The target was a bacterial DUF1330 domain-containing protein.

Target sequence: MAAYCFFDVREVTDPVKLDQYKNGVLATVQQHGGRYLLLGGQCDRVEGTWQPVTPVLIQFPSLEQAYKWYNSEAYKPLKALRLAATSGDAVFMESVPSDFVRDG

Starting antibody Fv, with heavy (HC) and light (LC) chains each numbered sequentially: VH: QVQLVQSGAEVKKPGASVKVSCKASGYTFDDQALNWMRQAPGQGLEWMGWILLDSGETTYADKFQGRVTFTLDTSISTAYMELSRLRSDDTAVYYCARPDPIGIGEIEEYWGQGTLVTVSS VL: DVVMTQSPLSLPVTLGQPASISCRSSQSFDEELDMILVHWYLQKPGQSPQLLIYLASKRVSGVPDRFSGSGSGTDFTLKISRVEAEDVGVYYCMQSAFTEDTFGQGTKLEIK

Predicted structure:
């Protein structure tokens, strides 16, 4: 089962620290088999009250691998930069199992 | 110093298989991704997929799905790429590579020296 | 698959003169976060490829500042302000934003 790490960056409070984060984060994601699927794309609220501002979505091979990345020594200082530079929320989600039958 | 050292050149006939090794030195062989690429003579680079060095989980490019297998021997810090049912257009130099952050906001990328595989009838 | 198309494929250049290599993608890249997953590699004769520029415009540590990258949307450019003999080789753009990584065809830079 793949994992999907969704980040909603609502506000940037320190652009310099965020730039430092951006310079290094890609390598840490790639080291753990991750791949970006969304990088601040348009969000249209279809219903409800939740309005993401700046969505980021990263796919990892598994939830275990996503947490290995998130807690890795390489990512820890970058996470600190992101948290100091932004406000927002993050949610990790799992896909259906790889043997899930979709047609029939 | 991080180094990726690959096995030597090979000559194969169509229909055979080849197994290329990539040995890591100068760092811990842990939960990092290792990519495989190839380059046919006179042509550009082509991504084949990657393997996670800790778990052995793999992703293969669609073009190679069903013919390529990535494996590990963690006891000797070595990754392998095996390509089966070789054809003449599989003649290429095969590379392993990995990214490596070197500090906050900086990256490096390490490549093996390449392994020439020649498939001839 | 996202197709990355380079031009020119062959680039003869006089020493000390500028060089420019274009890369066009079949898909647009997201620009809102200024994190564009397009990268540039140099493969010198007889060597493995090496990463030069990542995220469209950021130089890898140790890459001379005569190399610069730029671009947005579908169009990306690598520039060398003053070509030196050591710059000879094949340059590739590459994208890592979609399901599979894909490289451009390469641009062979030669001293004429």
């Amino acid at each position: 089962m793949a994992a999907y790490c969704f980040f909603d960056v609502r506000e940037v409070t320190d652009p310099v620290k965020l730039d430092q984060y951006k310079n290094g984060v890609l390598a840490t994601v790639q080291q753990h088999g991750g791949r970006y699927l969304l990088l601040g794309g348009q969000c249209d609220r279809v219903e409800g009250t939740w309005q993401p501002v700046t969505p980021v979505l990263i796919q990892f091979p598994s939830l275990e691998q996503a947490y290995k990345w998130y807690n890795s020594e390489a990512y820890k200082p970058l996470k600190a930069l992101r948290l100091a530079a932004t406000s927002g929320d993050a949610v990790f989600m799992e896909s259906v199992p790889s043997d899930f039958v979709r047609d029939g | 110093q991080v180094q990726l050292v690959q096995s030597g050149a090979e000559v194969k006939k169509p229909g055979a298989s080849v197994k290329v090794s990539c040995k890591a030195s100068g760092y811990t062989f842990d939960d990092q991704a290792l990519n495989w690429m190839r380059q046919a003579p006179g042509q550009g680079l082509e991504w084949m997929g990657w393997i996670l060095l800790d778990s052995g989980e793999t992703t293969y490019a669609d073009k190679f799905q069903g013919r390529v297998t990535f494996t590990l021997d963690t006891s000797i810090s070595t990754a392998y790429m095996e390509l089966s049912r070789l054809r003449s257009d599989d003649t290429a130099v095969y590379y392993c590579a990995r990214p490596d952050p070197i500090g906050i906001g900086e990256i490096e990328e390490y490549w093996g020296q390449g392994t020439l595989v020649t498939v001839s009838s | 698959d996202v197709v990355m198309t380079q031009s020119p494929l062959s680039l003869p250049v006089t020493l000390g003169q500028p060089a420019s290599i274009s890369c066009r993608s079949s898909q647009s890249f997201d620009e809102e976060l200024d994190m564009i997953l397009v990268h540039w590699y140099l493969q010198k004769p007889g060597q493995s490829p090496q990463l030069l520029i990542y995220l469209a415009s950021k130089r890898v540590s140790g890459v001379p500042d005569r190399f610069s990258g730029s671009g947005s949307g579908t169009d990306f450019t690598l520039k060398i302000s003053r070509v030196e003999a050591e710059d000879v080789g094949v340059y590739y753009c590459m994208q890592s934003a979609f399901t599979e990584d894909t490289f451009g065809q390469g641009t062979k830079l030669e001293i004429k």

All structures and outcomes here were predicted rather than measured, and real binding may differ.

## Variant 1: HC Q32N

HC Q32N, in CDR-H1, scored above the starting design and became the baseline. Glutamine had rested against target Q31; asparagine kept that contact and added a hydrogen bond between their backbones. The shorter amide may have let the main chains fit together more closely.

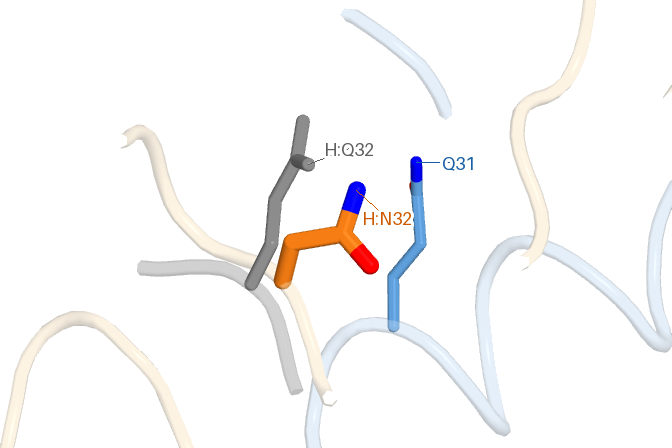
HC Q32N beside target Q31, with the old side chain gray, the new one orange and the target blue. Each close-up shows one of several predicted models, with close polar atoms joined by dashes; only those that persist from model to model count as bonds in the text.

## Variant 2: HC G105S

With HC G105S in CDR-H3, the design scored level with the baseline, so glycine stayed. Where glycine had only grazed the target, serine met target Q20 and N23 and hydrogen-bonded to the Q20 backbone. Losses elsewhere, including the salt bridge from HC D31 to target K68, may have cancelled the gain.

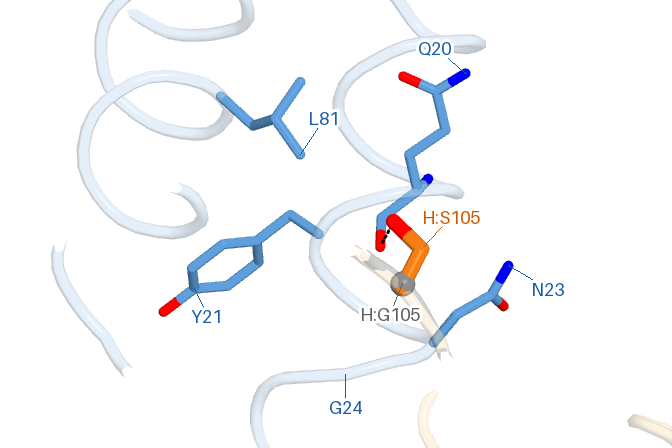
HC G105S with target Q20, Y21, N23, G24 and L81.

## Variant 3: HC L52Q

The CDR-H2 edit HC L52Q was expected to give a far weaker binder. Leucine had lain against target H32 and Q65, whereas the glutamine variant could not be placed reliably on the target. A polar amide probably made a poor substitute for leucine's nonpolar packing.

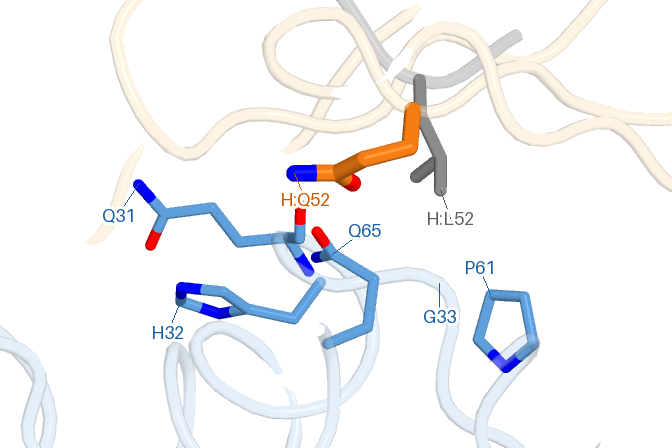
HC L52Q among target Q31, H32, G33, P61 and Q65.

## Variant 4: HC D100T

HC D100T, in CDR-H3, scored below the baseline. Both aspartate and threonine only brushed target Q31, and changes elsewhere were mixed. The contacts did not explain the drop.

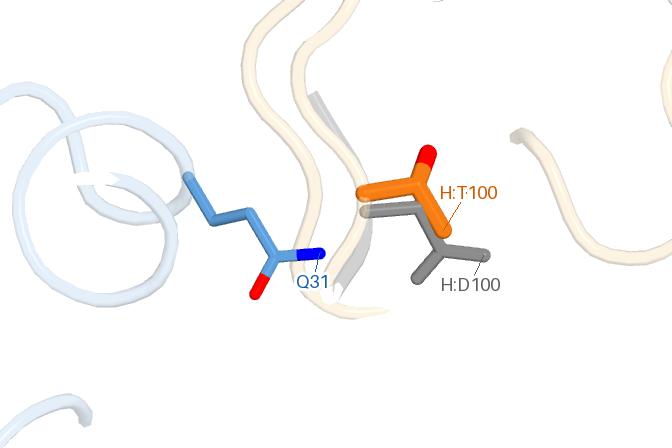
HC D100T near target Q31.

## Variant 5: LC L55W

A far weaker binder was expected from LC L55W in CDR-L2. Leucine had made only glancing contact with target K22 and L26, yet tryptophan left no dependable model of the complex. Its large ring may have lacked room beside this target helix.

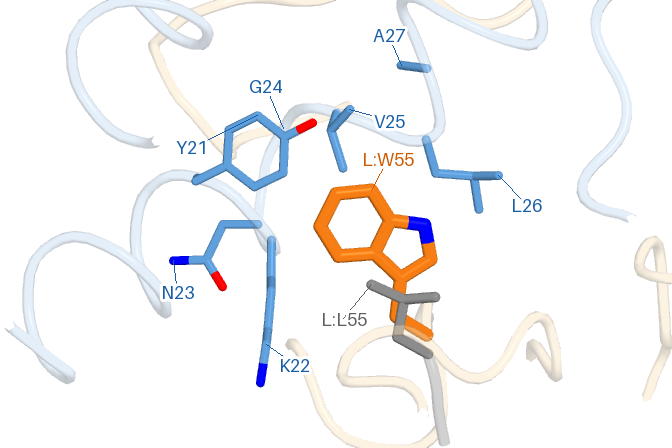
LC L55W laid onto the baseline's pose, with target residues Y21 through A27.

## Variant 6: HC N32H

HC N32H scored below the baseline, and asparagine was retained. Histidine still touched and hydrogen-bonded to target Q31, but the bond between their backbones disappeared. Glutamine had lacked that bond too, suggesting that the smaller asparagine best suited a close main-chain approach.

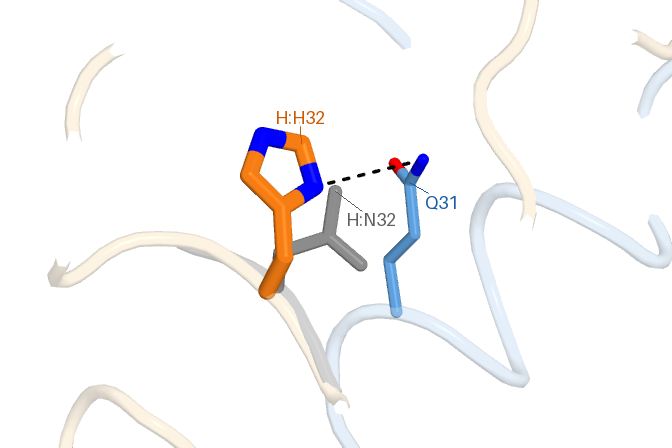
HC N32H next to target Q31.

## Variant 7: LC A97F

The variant carrying LC A97F, in CDR-L3, was expected to be a stronger binder and became the baseline. Alanine had scarcely reached target Y36. Phenylalanine spread along target Y36, L37, L38 and L39, while its backbone hydrogen-bonded to target R35. Neighboring LC F98 also gained a main-chain bond with target Y36. The ring probably covered nonpolar surface that alanine had left open, helping to seat the loop against the strand.

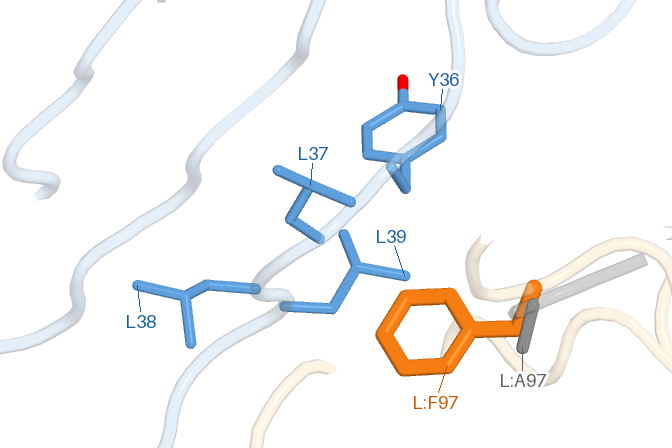
LC A97F with target Y36, L37, L38 and L39.

## Variant 8: LC L33D

In CDR-L1, LC L33D scored below the baseline. The backbone hydrogen bond to target K22 survived, but leucine's packing against target L39, G40 and T54 vanished, as did nearby bonds to target G41. A short, charged side chain apparently could not replace a hydrophobic one here, even with a target lysine close by.

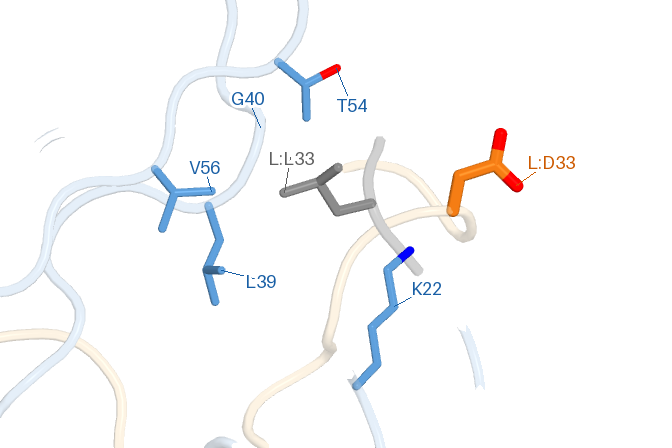
LC L33D among target K22, L39, G40, T54 and V56.

## Variant 9: HC A33H

HC A33H, in CDR-H1, scored above the baseline and was carried forward. Alanine had touched target Q31 and shared a main-chain hydrogen bond with it. Histidine instead leaned on target Q30 and bonded to its backbone. A ring offering both packing surface and polar nitrogens plausibly suited this part of the helix.

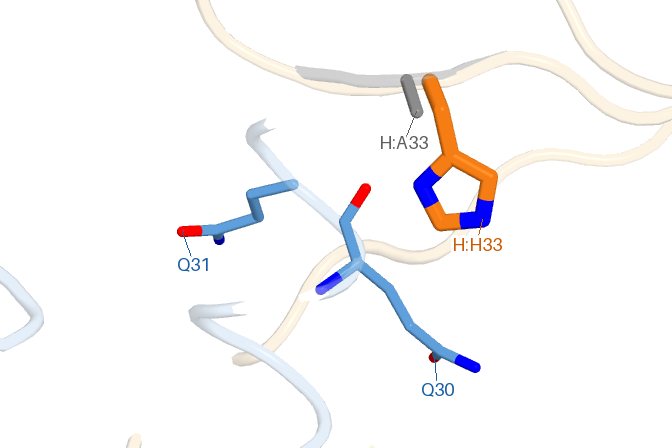
HC A33H beside target Q30 and Q31.

## Variant 10: LC E31N

LC E31N, in CDR-L1, was expected to make a weaker binder. Glutamate had held no lasting target contact, and asparagine gained one with target L39. However, HC W50 lost its packing against target Q30, G34 and R35, which may have outweighed the local gain.

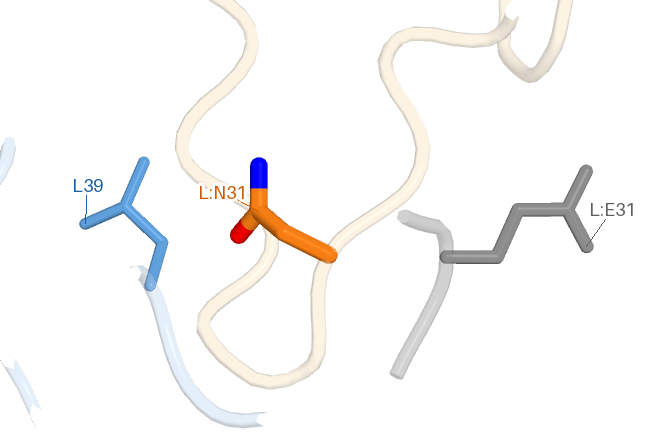
LC E31N near target L39, with the old binder laid onto the new pose.

## Variant 11: HC P99L

The CDR-H3 edit HC P99L scored far below the baseline. Proline had no consistent target contact, and leucine yielded no trustworthy pose, so contacts offered no explanation. Because proline restricts the backbone, it may have maintained the loop's shape.

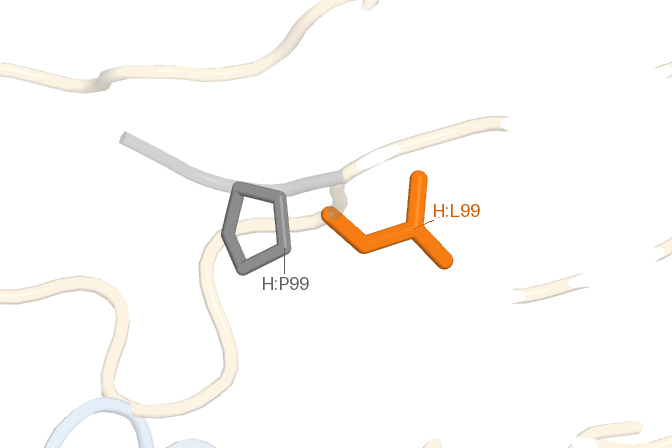
HC P99L laid onto the baseline's pose, with no target residue close enough to draw.

## Variant 12: LC E32P

With LC E32P in CDR-L1, the design was expected to be a much weaker binder. Glutamate's hydrogen bond to target T54 gave way to proline resting on target G40. Despite some gains elsewhere, HC D31 lost its salt bridge to target K68, and HC W50 lost contact with target G34 and R35. Proline's rigidity may have reshaped the loop and shifted the wider interface.

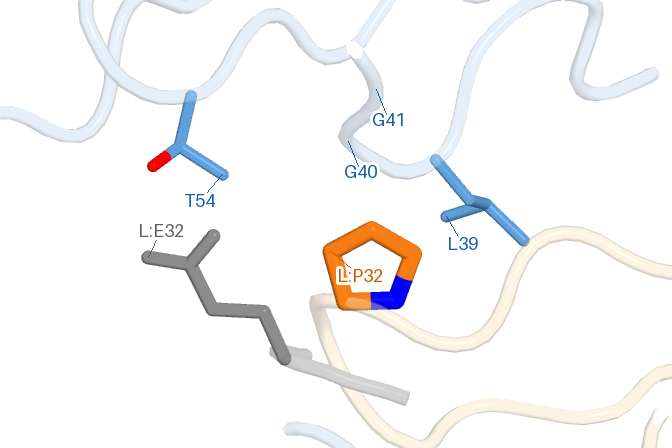
LC E32P with target L39, G40, G41 and T54.

## Variant 13: LC E100L

LC E100L, in CDR-L3, scored below the baseline. Glutamate's backbone had hydrogen-bonded to target R35, which leucine hardly reached. LC S96 and F98 lost their backbone bonds to that arginine too. The acidic side chain may have helped keep the loop arranged around the positive charge.

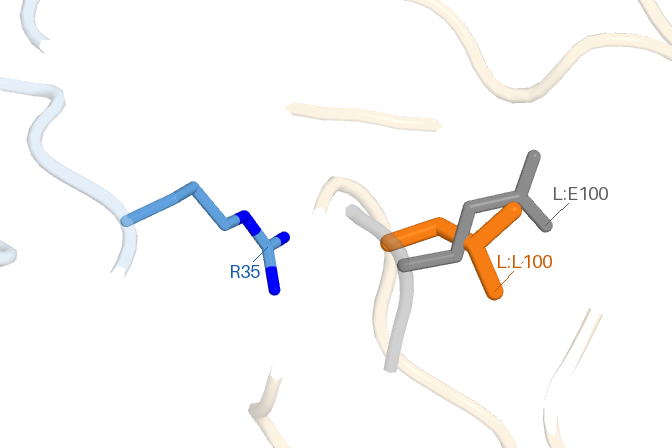
LC E100L beside target R35.

## Variant 14: LC F98G

A stronger binder was expected from LC F98G in CDR-L3, and it became the baseline. Glycine gave up the ring's contact with target L37 but preserved the backbone bonds to target R35 and Y36. The lost contact did not explain the gain; perhaps glycine let the loop make those bonds with less strain.

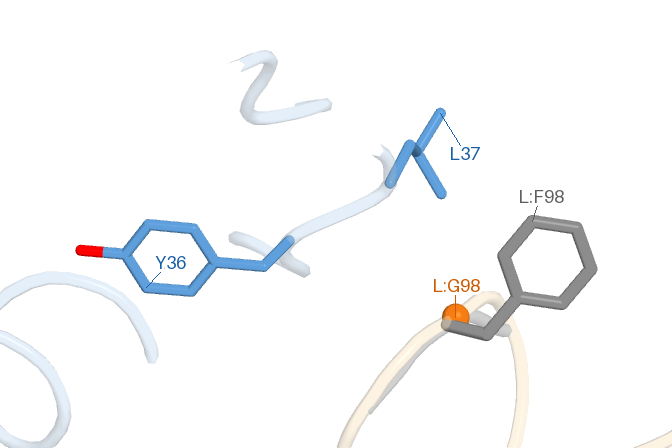
LC F98G with target Y36 and L37.

## Variant 15: LC L33V

LC L33V scored about the same as the baseline, which kept leucine. Valine lost contact with target T54 but retained the backbone bond to target K22 and the packing against target L39. Together with the aspartate variant, this suggested that nonpolar contact with target L39 mattered more than side-chain length.

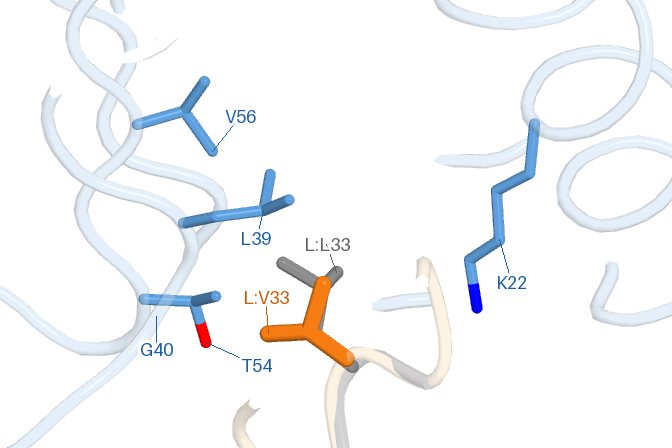
LC L33V among target K22, L39, G40, T54 and V56.

## The resulting design

Variant 14 was the best overall. It combined HC Q32N and A33H with LC A97F and F98G, scored far above the start, and had a confidently predicted interface.

Final sequence: VH: QVQLVQSGAEVKKPGASVKVSCKASGYTFDDNHLNWMRQAPGQGLEWMGWILLDSGETTYADKFQGRVTFTLDTSISTAYMELSRLRSDDTAVYYCARPDPIGIGEIEEYWGQGTLVTVSS VL: DVVMTQSPLSLPVTLGQPASISCRSSQSFDEELDMILVHWYLQKPGQSPQLLIYLASKRVSGVPDRFSGSGSGTDFTLKISRVEAEDVGVYYCMQSFGTEDTFGQGTKLEIK

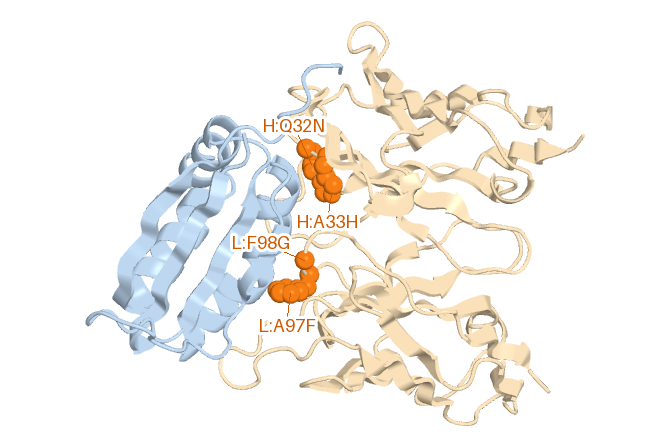
The final complex, with the target pale blue, the binder pale orange and side chains that differ from the start as orange spheres.

## What the predictions favored

Along the target strand from R35 to L39, the predictions favored hydrophobic cover combined with backbone hydrogen bonding. That meant an aromatic ring at LC 97, leucine or valine at LC 33, and glycine over phenylalanine at LC 98. Glutamate was preferred to leucine at LC 100, where the CDR-L3 backbone gathered around target R35. LC M35 and L37 added packing and LC D101 formed a salt bridge with target R35, though none of these was varied.

Around target Q30 to H32, the preferred residues were a short amide at HC 32, histidine at HC 33 and nonpolar leucine at HC 52. The untested HC W50 packed alongside them, while HC D31 and D54 paired with target K68.

The predictions argued most strongly against glutamine at HC 52, tryptophan at LC 55, proline at LC 32 and leucine in place of HC P99. They also disfavored aspartate at LC 33 and the neutral replacements tried for HC D100 and LC E31, so sparse contact with this target did not make a position safe to change.